# Mutating a helical minibinder against a fungal Rieske protein

The target was a Rieske domain-containing protein from the fungus Aureobasidium, and the sequence used may represent just one domain of it.

Target sequence: MANNNPWLYAGPSSSYPNISRAPDNKTPICPDDLSDPSSLPPCKTFTKPISPGAPPTLTPTPIADAPSWSLMVFRYNNRLYAIDSACPHQGYPMTNATLSDIEDFGIVLSVGVTCPRHGWTFDLHTGDASVSRYRLGLYEVETREGEDGEEGVWVRKKERKRIG

Starting binder, 75 residues: NEEEEEIEKLIEEFFEALRGMSKEFREEMIKRFKRFYRALEEVENDEEEDEEYKKELRERFKEFLKKYIEIMKSQ

The site lay on the target's strands and loops. One stretch supplied the hydrophobic I102, F105, I107, V108 and L109, with the acidic D104 among them. Nearby were R79 and a more polar segment running from D123 through H125 to S130. The binder faced this surface with its second and third helices.

All structures and binding outcomes here were predicted by computer, and none was measured in an experiment. Each variant was made from the running best, initially the starting binder, and compared with it.

1. The first variant combined R35E and F36A in helix 2. Binder R35 had formed a salt bridge with target D123 and lain against I102, L109 and S110, while F36 had touched target F105 and L109. The variant was predicted to bind far more weakly than the running best, and it had no reliable pose. Placing an acid near D123 and stripping away an aromatic ring could each have hurt, but the pair did not separate these effects.

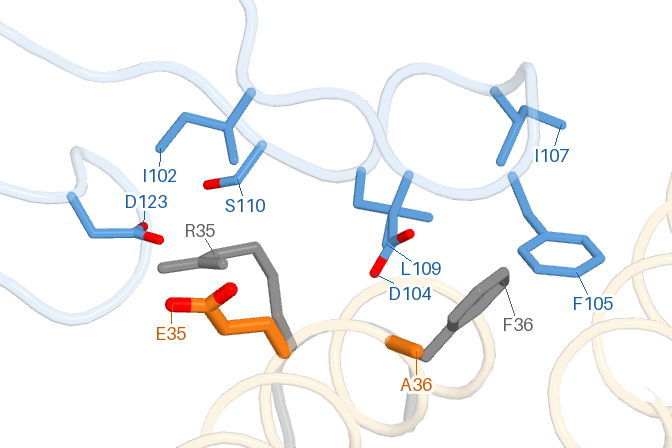
R35E and F36A overlaid on the earlier pose near target D104, F105, L109 and D123, with old side chains in gray, new ones in orange and target residues in blue. Here and below, any dashes link polar atoms that lie close in one sampled model; the text counts only contacts that most of the models share.

2. E56K and R60N changed helix 3. Binder E56 had only grazed target I107, whereas R60 had rested on it and hydrogen-bonded to the backbone of F105. Per the model, the pair probably impaired recognition of the target. No dependable pose emerged. Asparagine may have been too short to reach that backbone, though the charge reversal at 56 could also have contributed.

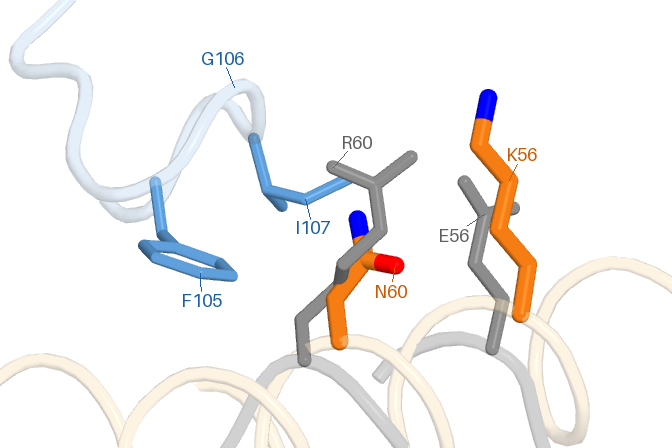
R60N and E56K beside target F105, G106 and I107.

3. R35K came with E56L, altering the binder's salt bridge partner for target D123 and its light contact with I107. The predicted outcome was a large loss of binding, and the complex could not be placed with confidence. Lysine keeps the positive charge but lacks arginine's broad, flat hydrogen-bonding group. That difference may have mattered, although E56L could not be ruled out.

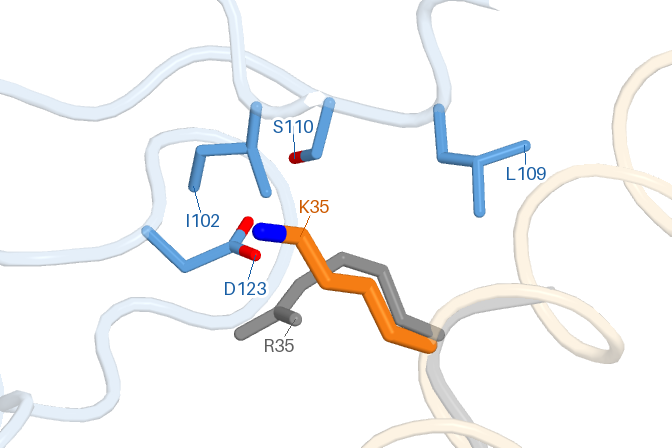
R35K overlaid on the earlier pose, near target I102, L109, S110 and D123.

4. E42L and L57S changed a residue in each contacting helix. Binder E42 had paired with target R79, and L57 had sat against I107. Together the mutations were predicted to destabilize the complex severely, leaving no trustworthy pose. Leucine cannot form a salt bridge and serine offers little hydrophobic surface, so either could have been responsible.

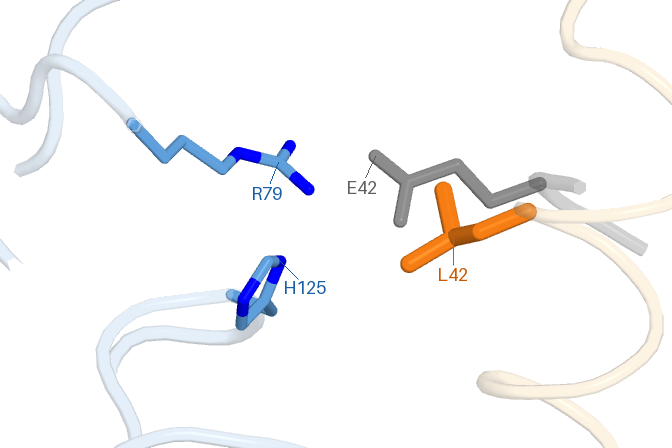
E42L overlaid on the earlier pose, near target R79 and H125.

5. K34N was paired with R38E. Binder K34 had made no lasting contact, but R38 had leaned on target H125 and hydrogen-bonded to it and to the L109 backbone. This variant was expected to associate far less readily than the running best, and its position on the target was uncertain. Glutamate cannot donate arginine's hydrogen bonds, which made R38E the likelier cause without proving it.

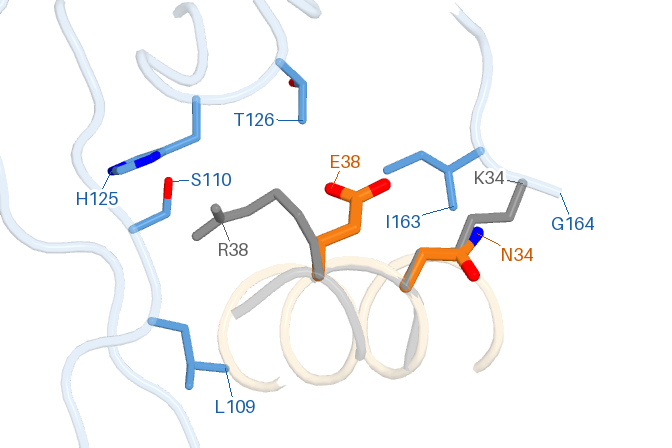
R38E and K34N overlaid on the earlier pose, near target L109, S110, H125 and T126.

6. R35L, made alone, put a hydrophobic side chain where the binder's arginine had met target I102, L109, S110 and D123. The resulting binder was predicted to bind far more weakly, with no settled pose. This tied a loss directly to position 35. Arginine probably suited the spot because its stem could lie on hydrophobic residues while its tip reached D123, and leucine could do only the first job.

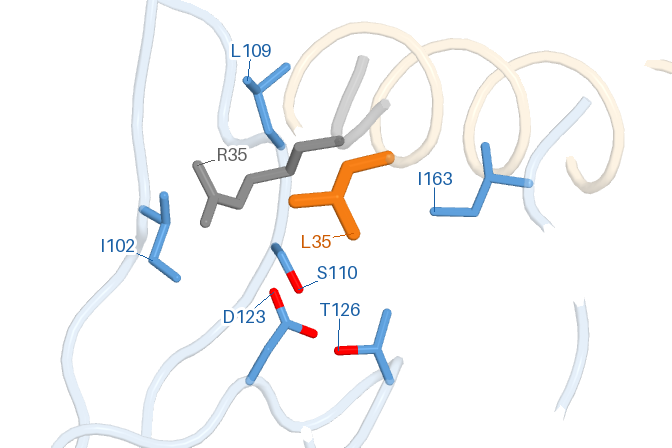
R35L near target I102, L109, S110 and D123.

7. K31F and A39H both introduced rings into helix 2. Binder K31 had lacked a steady contact, and A39 had touched target L109. In the model, the pair probably enhanced recognition of the target, and it became the running best. F31 settled against target S130, while H39 kept the L109 contact and added a hydrogen bond to the V108 backbone. Either could have helped by extending the interface.

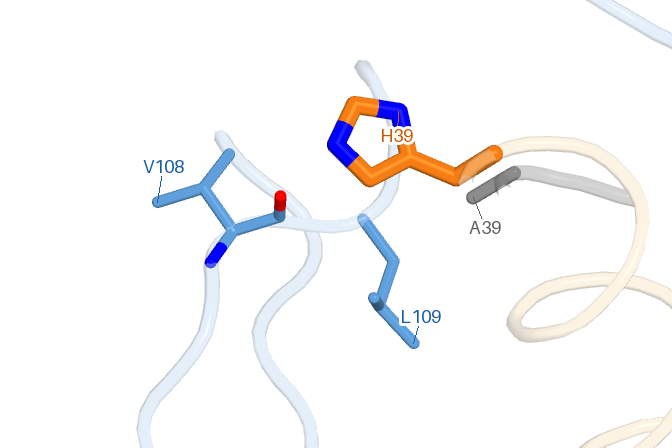
A39H beside target V108 and L109.

8. F36N and E56A shrank two binder side chains. In the new running best, F36 had pressed against target F105 and L109, and E56 against I107. The computed outcome was a large loss of binding, without a credible pose. As in variant 1, removing the ring at 36 may have left a hydrophobic patch poorly covered, but again a second mutation clouded the result.

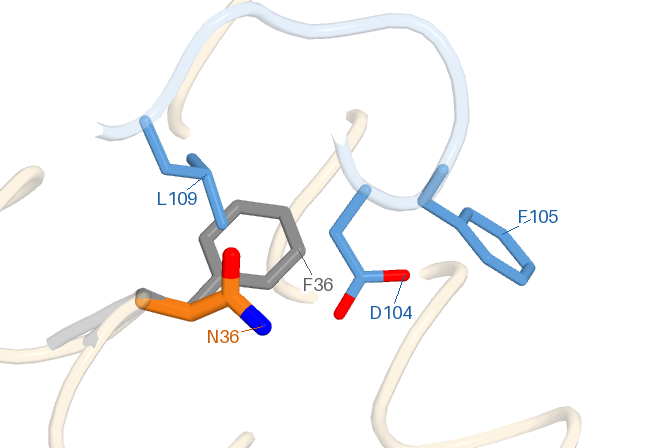
F36N overlaid on the earlier pose, near target D104, F105 and L109.

9. F31M and F36I replaced aromatic residues with nonaromatic hydrophobic ones. Binder F31 had touched target S130, and F36 had spanned F105 and L109. The pair was predicted to destabilize the complex greatly. M31 made no stable contact, and I36 reached only L109. Binder R35 also lost touch with S110, and H39 lost its bond to the V108 backbone. Isoleucine may have been too compact to bridge the patch, though its effect was not isolated.

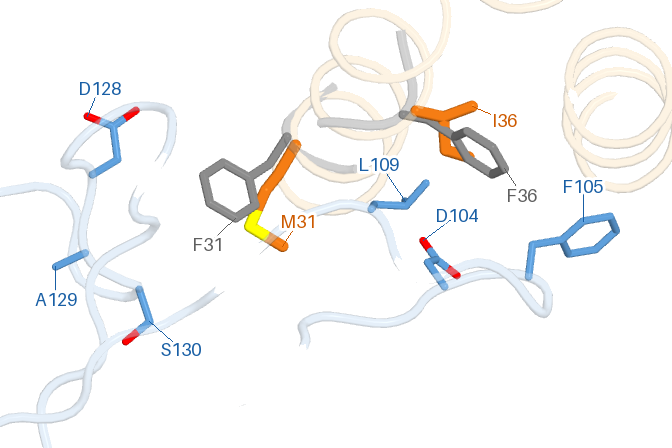
F36I and F31M near target D104, F105, L109, D128, A129 and S130.

10. F36W enlarged the binder ring that had rested on target F105 and L109. The variant was predicted to associate more readily and became the running best. W36 retained those contacts, extended to I107 and D104, and hydrogen-bonded to D104. Binder F31 also picked up target A129. Tryptophan probably fitted because its broad face covered more hydrophobic surface while its ring NH offered a donor to the neighboring acid.

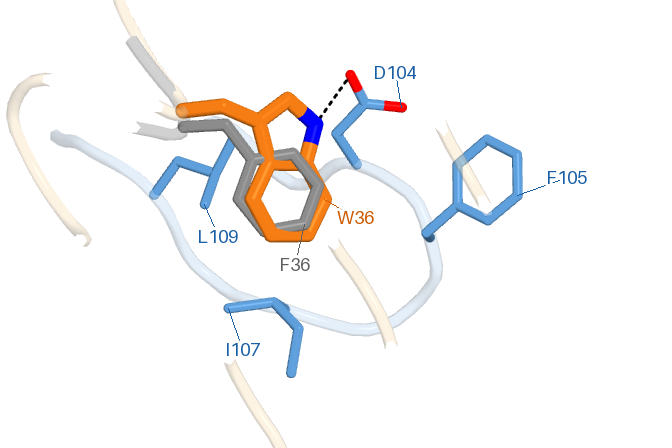
F36W among target D104, F105, I107 and L109.

11. R38K kept the charge of a binder residue that had hydrogen-bonded to target H125 and the L109 backbone, close to the like-charged R79. This binder was predicted to bind more weakly than the running best. K38 lay against H125 and T126, but the hydrogen bonds were gone. Although the close approach to R79 also disappeared, arginine's shape and spread of donors apparently counted for more, consistent with variant 5.

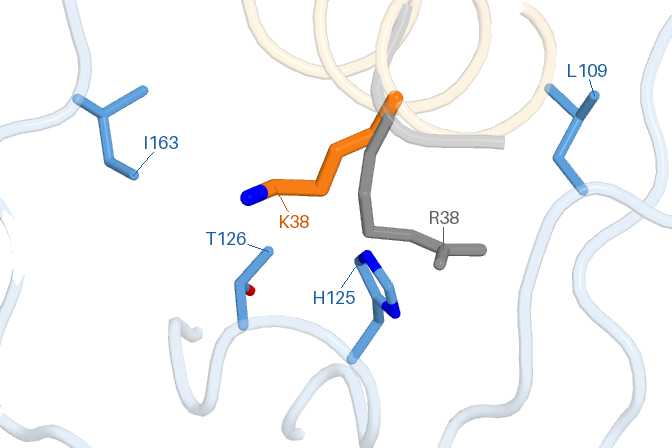
R38K near target L109, H125 and T126.

12. R32Y replaced the binder arginine that had formed a salt bridge with target D104. According to the model, it probably impaired recognition. Y32 merely rested against D104. Elsewhere, binder F31 gained contact with I102 and R35 formed a salt bridge with D128, but R38 lost its bond to H125 and Y68 left F105. The new contacts seemed not to repay the lost charge pair and these shifts.

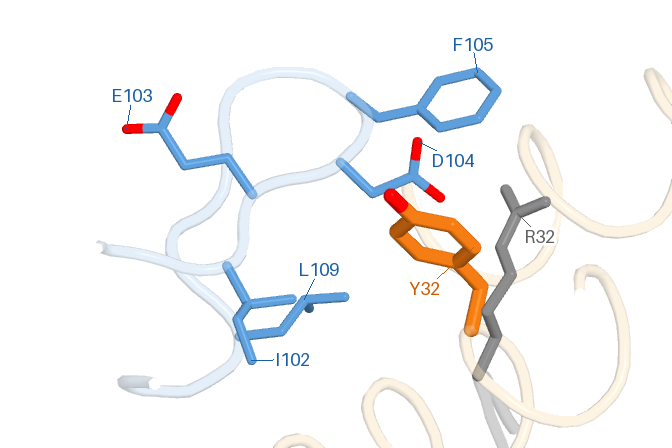
R32Y near target I102, E103, D104, F105 and L109.

13. N45A changed a helix 2 residue that had made no regular contact with the target. The predicted outcome was no real change in binding, and the mutation was not carried forward. A45 stayed clear of the target too, so the interface presumably had little to gain or lose.

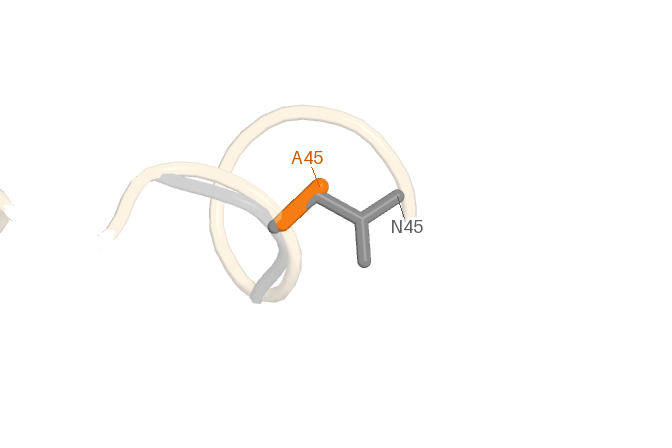
N45A, with no target residue close enough to be drawn.

14. F15L in helix 1 accompanied a return to R35L. Binder F15 had been outside the interface, while R35 had touched target I102 and L109 and paired with D123. The combination was predicted to destabilize the complex. L15 remained away from the target, and L35 touched the same residues as the arginine without the salt bridge. Binder F31 gained contacts with I102 and D123, and R32 bonded to the E103 backbone, but R38 lost its hydrogen bonds and E42 its salt bridge. The direction matched variant 6, suggesting that leucine again unsettled the polar contacts, though F15L might have contributed.

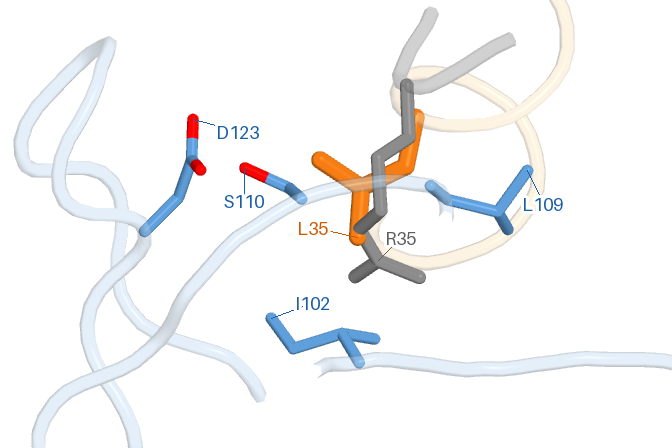
R35L near target I102, L109, S110 and D123.

15. N1S altered the binder's first residue, in a loop with no consistent target contact. The variant was expected to associate about as readily as the running best and was not kept. S1 was likewise uninvolved, as might be expected of a small polar swap outside the interface.

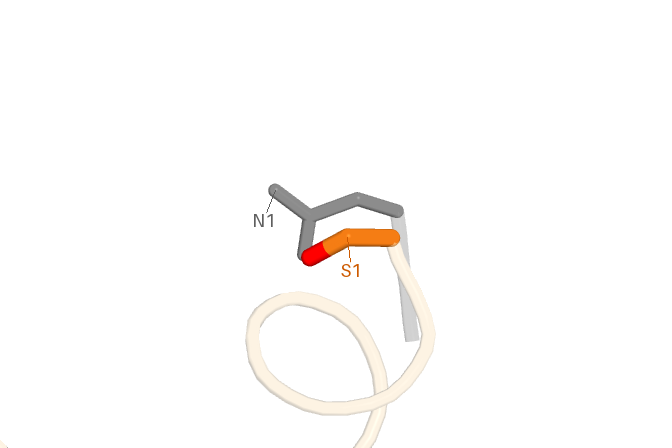
N1S, with no target residue near enough to be shown.

16. E63D shortened a helix 3 side chain that had lain against target F105. This binder was predicted to bind about as strongly as the running best, which stayed in place. D63 still touched F105, but binder R60 lost its hydrogen bond to the F105 backbone. That bond therefore looked dispensable here, a reason not to blame it alone for variant 2.

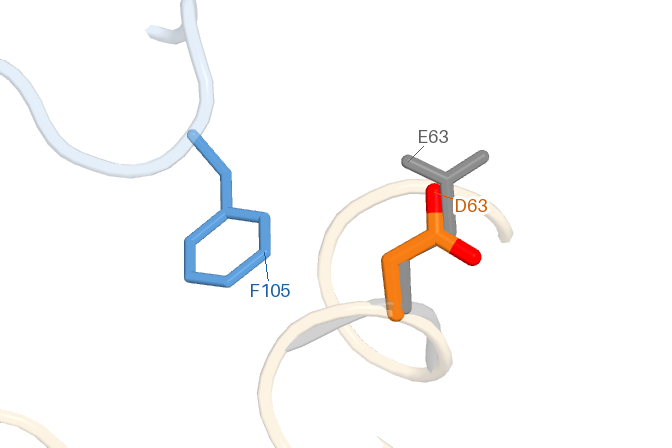
E63D beside target F105.

17. F31R was combined with N45E. Binder F31 had covered target D128, A129 and S130, while N45 had made no steady contact. Per the model, the pair probably left recognition intact, and it was not adopted. Neither new residue held a contact with the target. The ring at 31 thus seemed optional in this background, hinting that A39H mattered more in variant 7 and F36I in variant 9, although neither was tested alone.

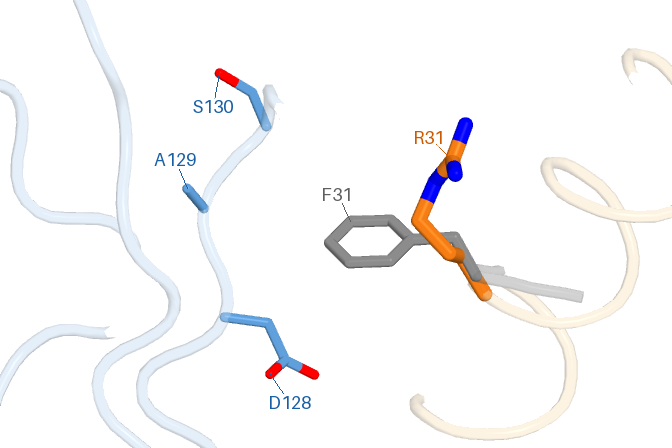
F31R near target D128, A129 and S130.

18. F64A removed a helix 3 ring that had rested on target F105. The computed outcome was a loss of binding. A64 still touched F105, but binder W36 and E63 no longer did, and a new hydrogen bond from binder Y68 to target D104 did not make up the difference. F64 probably helped hold F105 within the surrounding cluster of binder side chains.

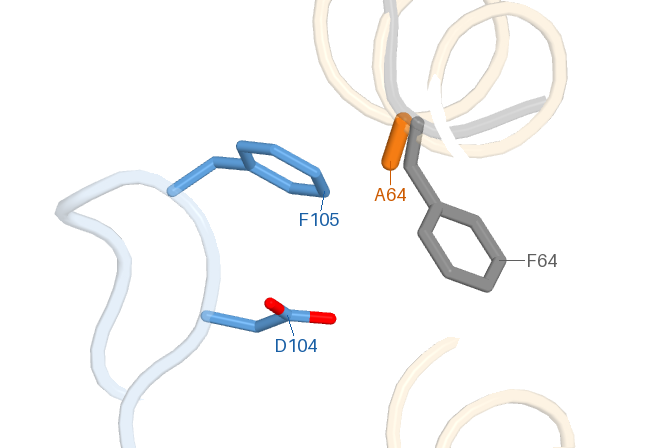
F64A near target D104 and F105.

The best design overall was variant 10, which carried K31F, F36W and A39H. It had a confidently modelled interface and was predicted to bind far better than the starting binder.

Final sequence: NEEEEEIEKLIEEFFEALRGMSKEFREEMIFRFKRWYRHLEEVENDEEEDEEYKKELRERFKEFLKKYIEIMKSQ

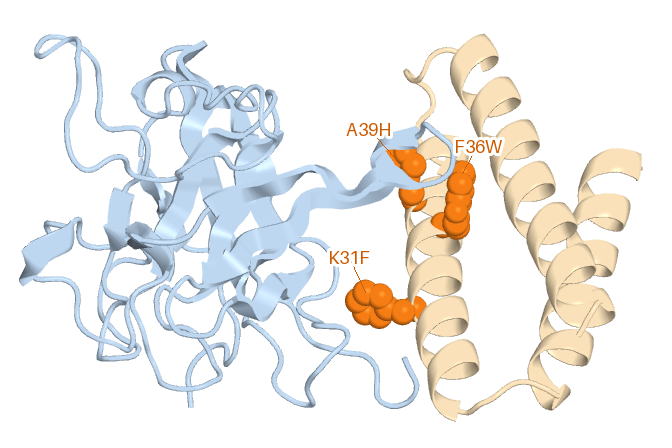
The whole final complex, with the target in pale blue, the binder in pale orange and side chains that differ from the start as orange spheres.

The predictions favored large aromatic side chains around the target's hydrophobic F105, I107 and L109. Tryptophan did best at binder position 36, where it could also hydrogen-bond to D104, and phenylalanine beat alanine at 64. Binder E56, L57 and R60 lined I107, and E63, K67 and Y68 flanked F105. H39 sat on L109 and belonged to a favorable pair, although its bond to V108 was absent from the final model.

Around that patch, the predictions favored arginines: binder R32 for target D104, R35 for D123, and R38 for H125 and the L109 backbone. Binder E42 complemented target R79, though its value was never isolated. Positions 1, 31, 45 and 63 appeared more forgiving, each accepting at least one substitution.

The changes to avoid, on these predictions, were smaller side chains at 36 or 64 and uncharged replacements for the arginines at 32 and 35. Even lysine fell short at 38, suggesting that this target called for arginine's hydrogen-bonding geometry as well as its charge.